The surface covered by the binder combines nonpolar helix side chains, a stretch of β-strand and a loop near the N-terminus. It belongs to a glutaredoxin domain-containing protein from Stentor coeruleus, and the binder is a nanobody (VHH).

The target sequence, possibly one domain of the protein: MGCQYSGYNNNDEIQTNISEPLIDIIKCQFEEYKVLVYSKSDCEDSQKVKQIFRQNDITFEYFEVDNMNEGPQLLVILQKITSRKNPPFVFIKGKFYGSSKEVKNGFASGELSKALLN

The starting nanobody: QVQLQESGGGLEQPGGSLRLSCATSGVFSDPLAIGWYRQAPGKQRELVATFPGWSSTNYADFVEGRFTISRDNAKNTVYLQMNGLRPEDTAVYYCHALVFEGGTLEREDYWGQGTQVTVSS

This is the structural model for those sequences.
Amino acid sequence: MGCQYSGYNNNDEIQTNISEPLIDIIKCQFEEYKVLVYSKSDCEDSQKVKQIFRQNDITFEYFEVDNMNEGPQLLVILQKITSRKNPPFVFIKGKFYGSSKEVKNGFASGELSKALLN
Amino acid sequence: QVQLQESGGGLEQPGGSLRLSCATSGVFSDPLAIGWYRQAPGKQRELVATFPGWSSTNYADFVEGRFTISRDNAKNTVYLQMNGLRPEDTAVYYCHALVFEGGTLEREDYWGQGTQVTVSS
């Protein structure tokens, strides 16, 4: 984590009950890691994604939400970003790419390799 | 695409009741916030009631317990039950949603076209 919290502060706020410090952390993670996986330690689909990336020499970082102090609140934010209920959530350059199915299909089609190269 | 469609406005007497509906459609299932704003002629748009994304509700002070926000997730609809209407409640009422857009941390506001509520003086 080399990213400092920017402290999101907005005078015209719609109340959201979302932790702004956690959003700042995610923003820093998106800026620091080109390929980022939010995973769960006992999740088979999370391991499949990591395996695909390792087998293809794709540099990535991961965070296991079930092993984090604020994991439940982080999961809620991730669900709102992705419209998915469960990990894994794969982000490329700060944009949700998909879960294990999308990663598998994207490698088979070549679409994922193109997304990673630009 | 996200779409919000209001209905249920109209003309009422002081002390009367109206129920506004906001049908939602498009690619969002869990907004950061969803609810109601209003704008009277020559005034700034102001919050009326909102769900800030966690089962709780938030009401503007002027509501004074007269309005109730609710939702029916099976119908993708948010409601505003308005009781004890006053002439100062006359305004265009807008449904509003705040979401993360495009699978990113970008926040986007979506607004309906509005429904007119008029309370006679």

Numbering is sequential along each chain, with no antibody scheme applied. Every structure here is computed, and every binding outcome is inferred from those models without any measurement.

At the start, the binder's CDR3 sets Phe100 and Leu105 against the target's helices and makes a backbone hydrogen bond to its strand. CDR1 meets target Lys80 and Ile18, and CDR2 lies along the target loop from Gln15 to Asn17. Each candidate is built from, and compared with, the best design so far, called the working design.

## Candidate 1

With A33M, W54S and F100W, the nanobody is a much poorer predicted binder. No reliable complex emerges, so only the old contacts are known. Binder Ala33 grazes target Ile14 and Gln15, Trp54 rests on Val76, and Phe100 sits among Ile23, Ile77, Lys80 and Ile81. Methionine and tryptophan may overfill their sites, but no single swap can be blamed.

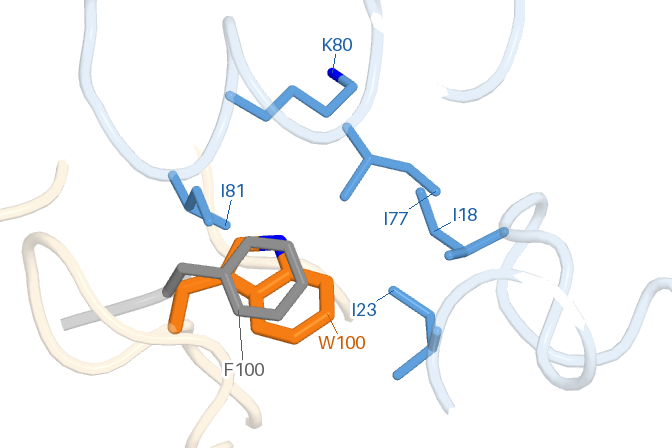
F100W beside target Ile23, Ile77, Lys80 and Ile81, with the old side chain gray, the new one orange and target residues blue. Throughout, dashed lines are the polar contacts of just the one model drawn; the discussion ignores those that don't recur across predictions.

## Candidate 2

P31A, P52T and G102L together are predicted to be severely damaging, and the binder's placement becomes uncertain. In the working design, the backbone of Pro31 hydrogen-bonds to target Lys80, Pro52 covers Gln15 to Asn17, and Gly102 brushes Lys95. Proline restricts a backbone and glycine frees it, so any of these swaps might reshape a loop.

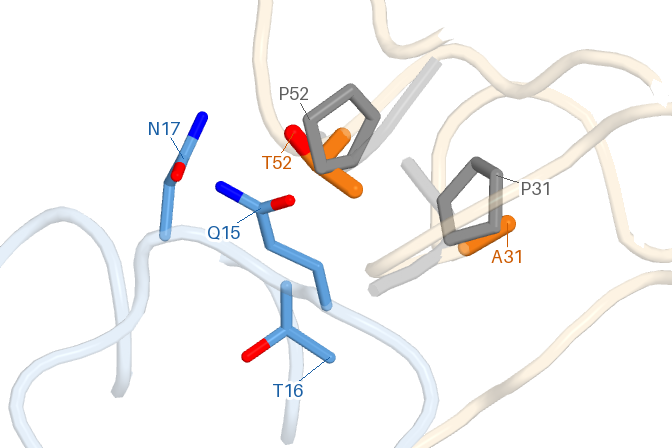
P52T and P31A, laid onto the working design's pose, with target Gln15, Thr16 and Asn17.

## Candidate 3

S29R, F100N and L105P give a far poorer predicted binder with no dependable pose. Binder Ser29 only skims target Ser83, but Phe100 and Leu105 cover the helices, the latter touching Ile26, Lys27, Phe30 and Ile81. Polar asparagine and rigid proline probably suit this greasy patch badly, though their effects cannot be separated.

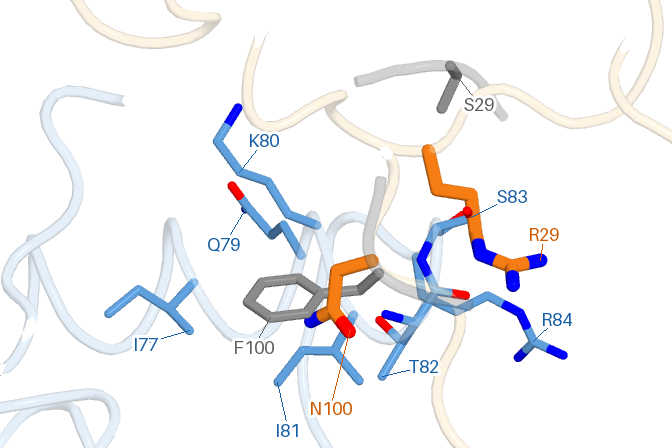
F100N and S29R, laid onto the working design's pose, with target Ile77, Lys80, Ile81 and Ser83.

## Candidate 4

The combination of S29D, L32F and S56G is predicted to be highly damaging. The binder shifts. Where Leu32 touches target Ile18, Phe32 reaches Ile23, Ile77 and Lys80, and binder Phe100 loses its hold on Ile77 and Lys80. The two rings may be competing for one site. Gly56 also gives up the serine's hydrogen bond to target Asn17, and Asp29 finds no lasting partner.

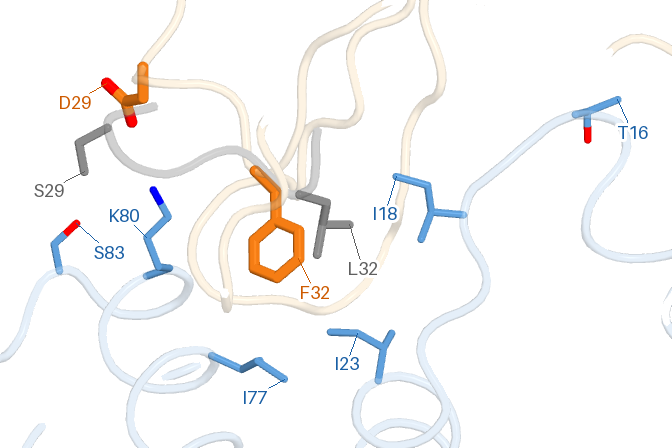
L32F and S29D with target Ile18, Ile23, Ile77, Lys80 and Ser83.

## Candidate 5

N58H, in CDR2, makes a poorer predicted binder. Asn58 lies at the very edge of target Gln15, and the histidine keeps no consistent contact. Elsewhere, binder Trp54 gains a hydrogen bond to target Glu20. These small changes do not explain the decline.

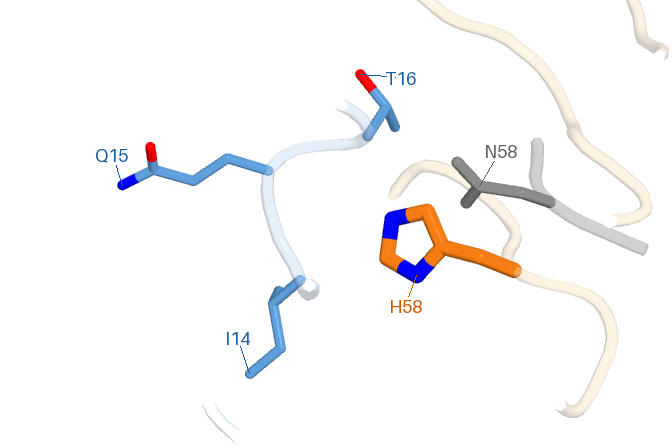
N58H near target Ile14, Gln15 and Thr16.

## Candidate 6

D30T, F100R and L105V are jointly predicted to be very damaging, leaving no trustworthy model of the complex. Threonine cannot keep binder Asp30's salt bridge to target Lys80. Arginine brings a positive charge to a site of isoleucines and that same lysine, while valine has less reach than Leu105. Any of these could contribute.

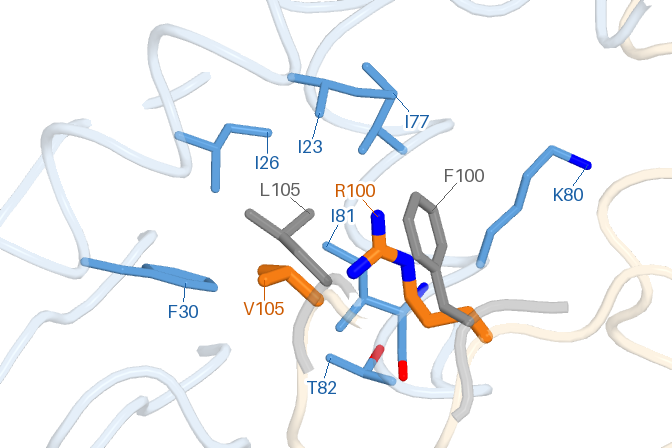
F100R and L105V, laid onto the working design's pose, with target Ile23, Ile26, Phe30, Ile77, Lys80 and Ile81.

## Candidate 7

P31F alone yields a much poorer predicted binder, which cannot be placed with confidence. Pro31 bonds to target Lys80 through its backbone, something phenylalanine could do in principle. The proline ring may therefore matter because it holds CDR1 in a shape that presents the bond.

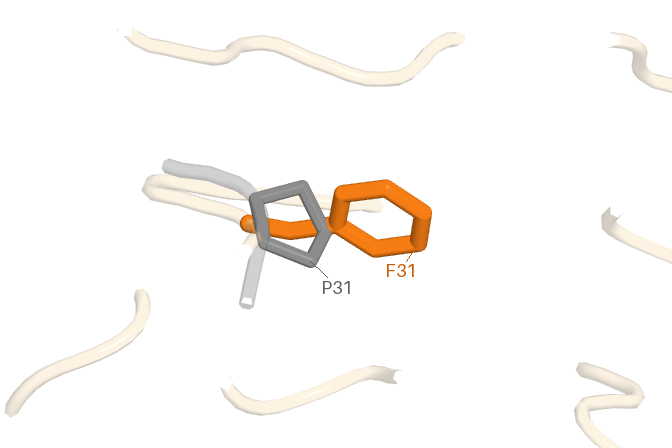
P31F, with no target residue close enough to be drawn.

## Candidate 8

The CDR3 swap R107G is predicted to be severely damaging, and no convincing pose remains. Arg107 forms a salt bridge with target Glu20 and leans on Tyr8. Glycine removes both the charge and the long side chain, and may loosen the loop as well. The arginine appears important, though which property matters most is unresolved.

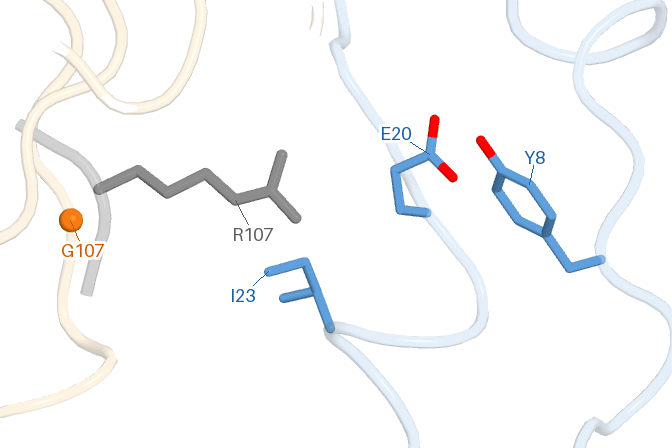
R107G with target Tyr8, Glu20 and Ile23.

## Candidate 9

Carrying H96R, T104I and L105Y, this candidate is a far poorer predicted binder. Its position on the target is unsettled. Beforehand, binder His96 touches target Ile14, Thr104 touches Lys95, and Leu105 fits against the helices. A charge beside Ile14 or a bulky tyrosine in the leucine's place could be at fault, but neither is tested alone.

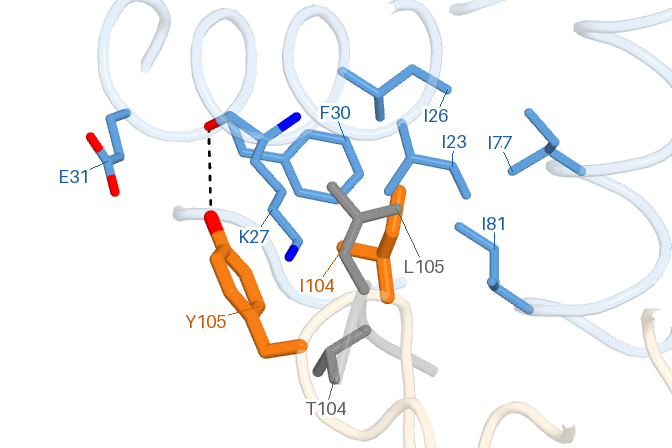
L105Y and T104I with target Ile26, Lys27, Phe30 and Ile81.

## Candidate 10

D30N is predicted to be tolerated, with about the same outcome as the working design. Asp30 lies against target Lys80 and forms a salt bridge with it. The similarly shaped asparagine stays in contact and makes a hydrogen bond instead, which suggests that a neutral polar partner is enough. With no gain, the swap is not kept, and the starting nanobody remains the working design.

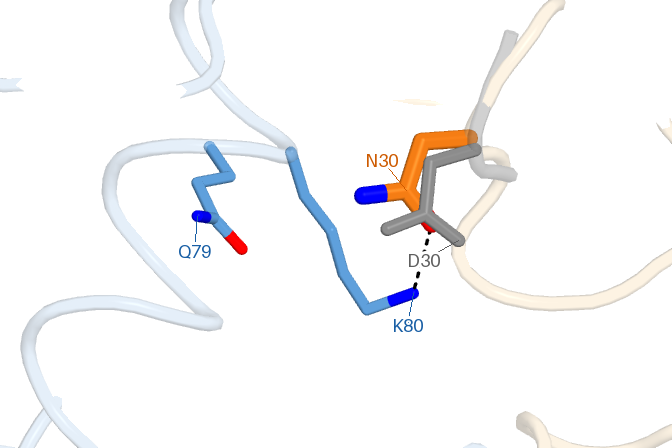
D30N beside target Gln79 and Lys80.

## Candidate 11

W54G, in CDR2, produces a better predicted binder. The tryptophan's contact with target Val76 disappears, and glycine makes no persistent contact of its own. However, the backbone of neighboring Gly53 gains a hydrogen bond to target Asn17. A smaller, more flexible residue plausibly lets CDR2 settle against the target loop. W54G enters the working design.

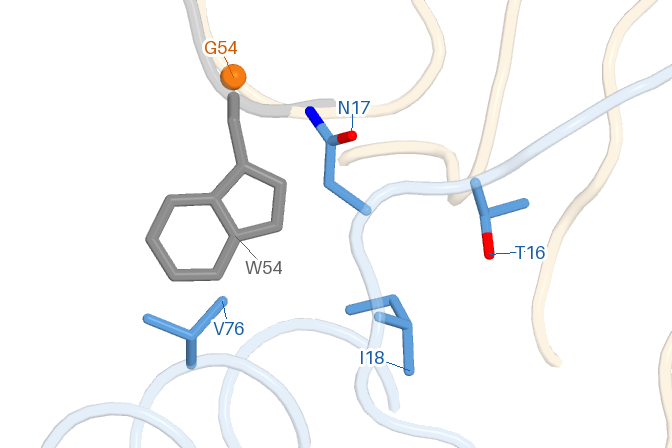
W54G with target Thr16, Asn17, Ile18 and Val76.

## Candidate 12

Together, S29Q, G103D and L105T are predicted to be highly damaging, and the complex is no longer reliably modelled. Binder Gly103 pairs backbone to backbone with target Phe96, an arrangement that may leave little room for aspartate. Leu105, which in the working design also reaches target Ile23, becomes shorter and more polar. Both seem likelier causes than the swap at peripheral Ser29, but none is isolated.

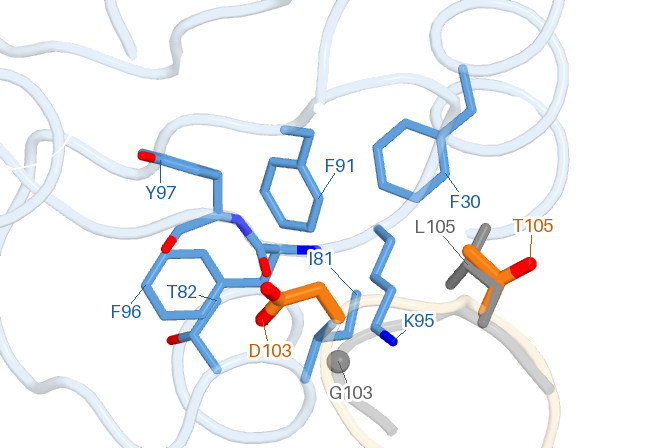
L105T and G103D, laid onto the working design's pose, with target Phe30, Ile81, Lys95 and Phe96.

## Candidate 13

For D109F, in CDR3, the prediction is essentially unchanged: the swap is tolerated. Aspartate's hydrogen bond to target Asn11 gives way to ring contacts with Tyr8, Asn10, Glu13 and Ile14. Binder Ala33 picks up target Ile14 and Thr16, and Tyr37 bonds to the Ile14 backbone, while Leu105 loses Ile23. The gains and losses may cancel, and the swap is not adopted.

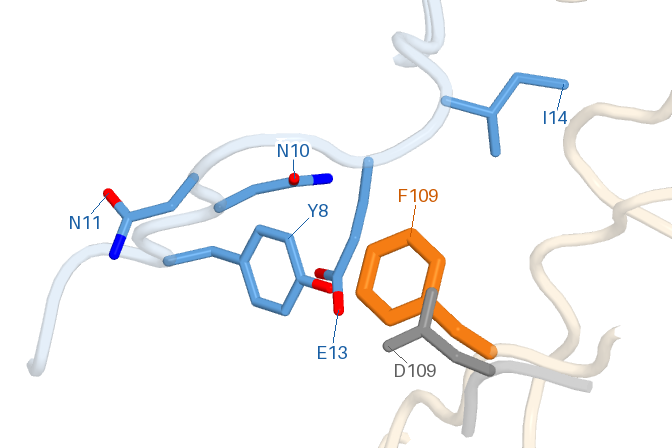
D109F among target Tyr8, Asn10, Asn11, Glu13 and Ile14.

## Candidate 14

F100L results in a poorer predicted binder. The pose changes, and leucine retains target Ile23 but not the phenylalanine's contacts with Ile77, Lys80 and Ile81. Being nonpolar seems insufficient here. The flat ring probably spans the helical patch in a way the smaller, branched side chain cannot.

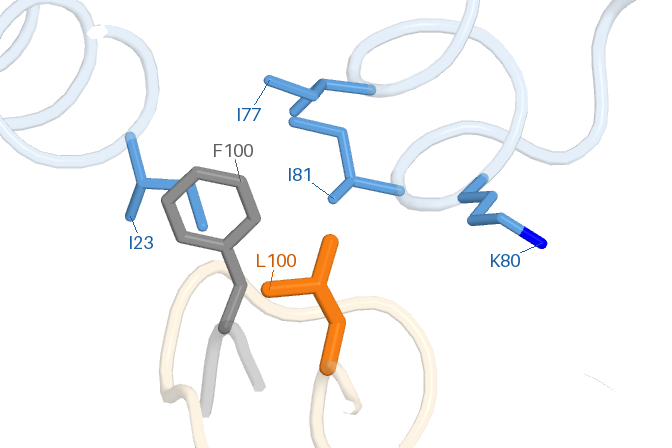
F100L with target Ile23, Ile77, Lys80 and Ile81.

## Candidate 15

On its own, S29D is predicted to be tolerated, making little difference either way. Serine only brushes target Ser83, and aspartate holds no regular contact. This points toward L32F or S56G as the trouble in candidate 4, although that candidate lacks W54G. The working design keeps Ser29.

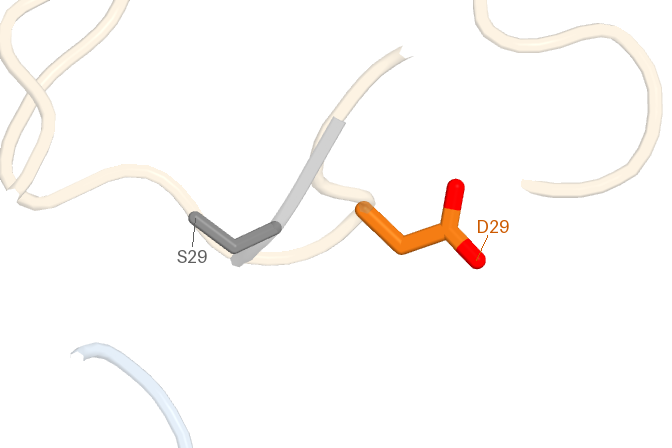
S29D, with the old binder laid onto the new pose and no target residue close enough to be drawn.

## Candidate 16

H96F, L98F and D109Y, all in CDR3, are predicted to be advantageous as a set. Binder Phe96 keeps the histidine's contact with target Ile14. Leu98 only grazes Tyr8, Asn11 and Thr16 in the working design, whereas Phe98 lies against Glu13, Ile14 and Thr16. Tyr109 trades aspartate's bond to Asn11 for contact with Ile14 and a hydrogen bond to its backbone.

Binder Ala33 and Thr50 also close in on Ile14. Enclosing this nonpolar side chain is a likely source of the gain, though this candidate cannot divide the credit. All three swaps are carried forward.

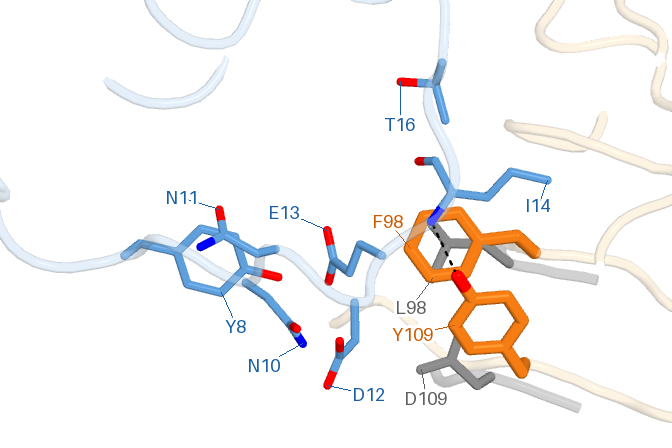
L98F and D109Y with target Asn11, Glu13, Ile14 and Thr16.

## Candidate 17

F96H, which restores the binder's original histidine, is predicted to be damaging. Both rings touch target Ile14, but with histidine, binder Thr50 loses Ile14, Phe98 loses Glu13 and Leu105 loses Ile23. A new hydrogen bond from binder Asn58 to target Gln15 does not compensate. Phenylalanine thus contributes in this setting, probably as the less polar neighbor for isoleucine, and it stays.

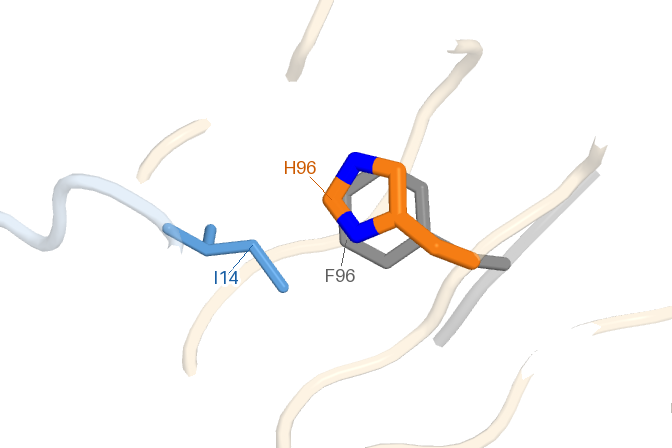
F96H beside target Ile14.

## Candidate 18

With P52W, the nanobody becomes a much poorer predicted binder. Pro52 sits against target Asn17 and shares a backbone hydrogen bond with it. Tryptophan instead meets Ile18, Gln73 and Val76, and the binder shifts. Binder Tyr37 gains contact with Ile14 and a bond to the Gln15 backbone, and Glu106 forms a salt bridge with Lys27. But Leu32 leaves target Ile18, and Ala33 and Thr50 leave Ile14. The large ring seems to pry CDR2 out of its close fit.

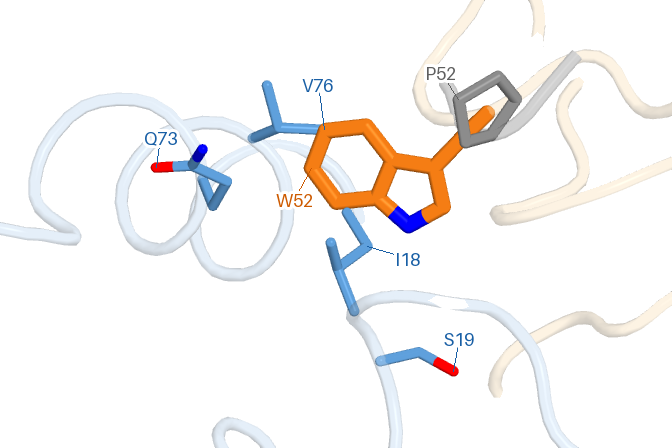
P52W, with the old binder laid onto the new pose, near target Ile18, Gln73 and Val76.

## Candidate 19

G53N is predicted to be damaging. Glycine's backbone bond to target Asn17 is replaced by asparagine's contact and hydrogen bond with Lys80. Binder Leu32 gains Thr16 and Tyr37 gains Ile14, but Pro52 loses its backbone bond to Asn17, Ala33 loses Ile14, and Phe98 loses Glu13. The new side chain may draw CDR2 away from a more valuable fit along the target loop.

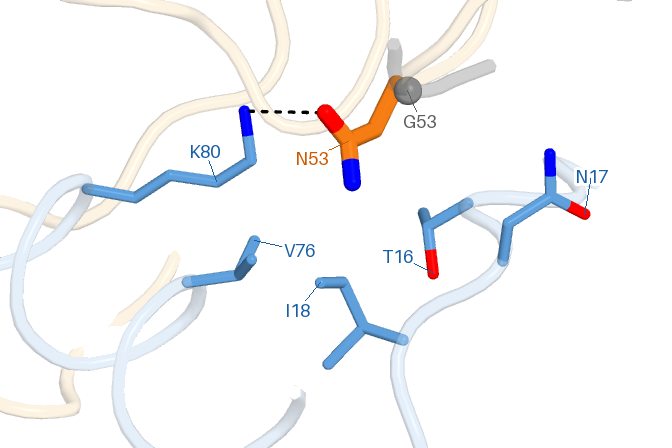
G53N with target Thr16, Asn17, Ile18, Val76 and Lys80.

## The resulting design

Candidate 16 is the best overall. It carries W54G, H96F, L98F and D109Y, has a confidently modelled interface, and is a better predicted binder than the starting nanobody.

Its sequence: QVQLQESGGGLEQPGGSLRLSCATSGVFSDPLAIGWYRQAPGKQRELVATFPGGSSTNYADFVEGRFTISRDNAKNTVYLQMNGLRPEDTAVYYCFAFVFEGGTLEREYYWGQGTQVTVSS

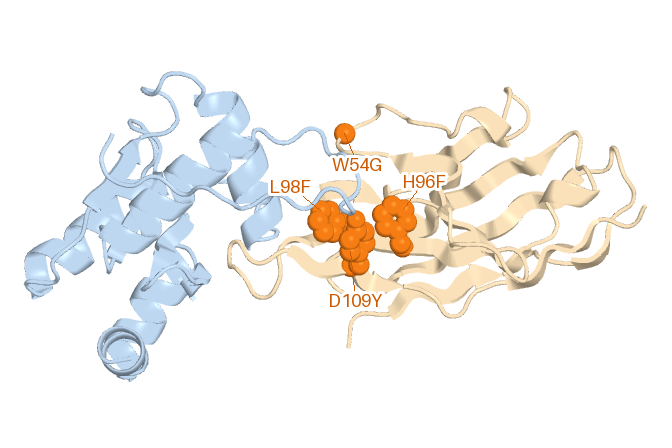
The whole final complex, with the target pale blue, the binder pale orange and side chains that differ from the start as orange spheres.

## What this target wants

On the target's helices, the predictions favor nonpolar side chains of matching size. Binder Phe100 spans Ile23, Ile77, Lys80 and Ile81, where leucine does less well. Leu105 covers Ile23, Ile26, Lys27, Phe30 and Ile81. Every candidate replacing it fares badly, though always with other swaps present. Nearby, binder Gly103 pairs with the backbone of target Phe96.

Around target Ile14, the models favor an aromatic enclosure of binder Phe96, Phe98 and Tyr109, backed by Ala33, Leu47 and Thr50. Only Phe96 is shown to help individually. Along target Asn17, they favor a compact CDR2, with Pro52, Gly53 and Ser56 making hydrogen bonds and glycine at position 54.

At the charged sites, the predictions support keeping binder Arg107 opposite target Glu20, and Pro31 with aspartate or asparagine at position 30 beside target Lys80. They argue against large rings at binder positions 31 and 52, asparagine at 53, histidine at 58, and new contacts that come at the cost of the fit around target Ile14 and Asn17.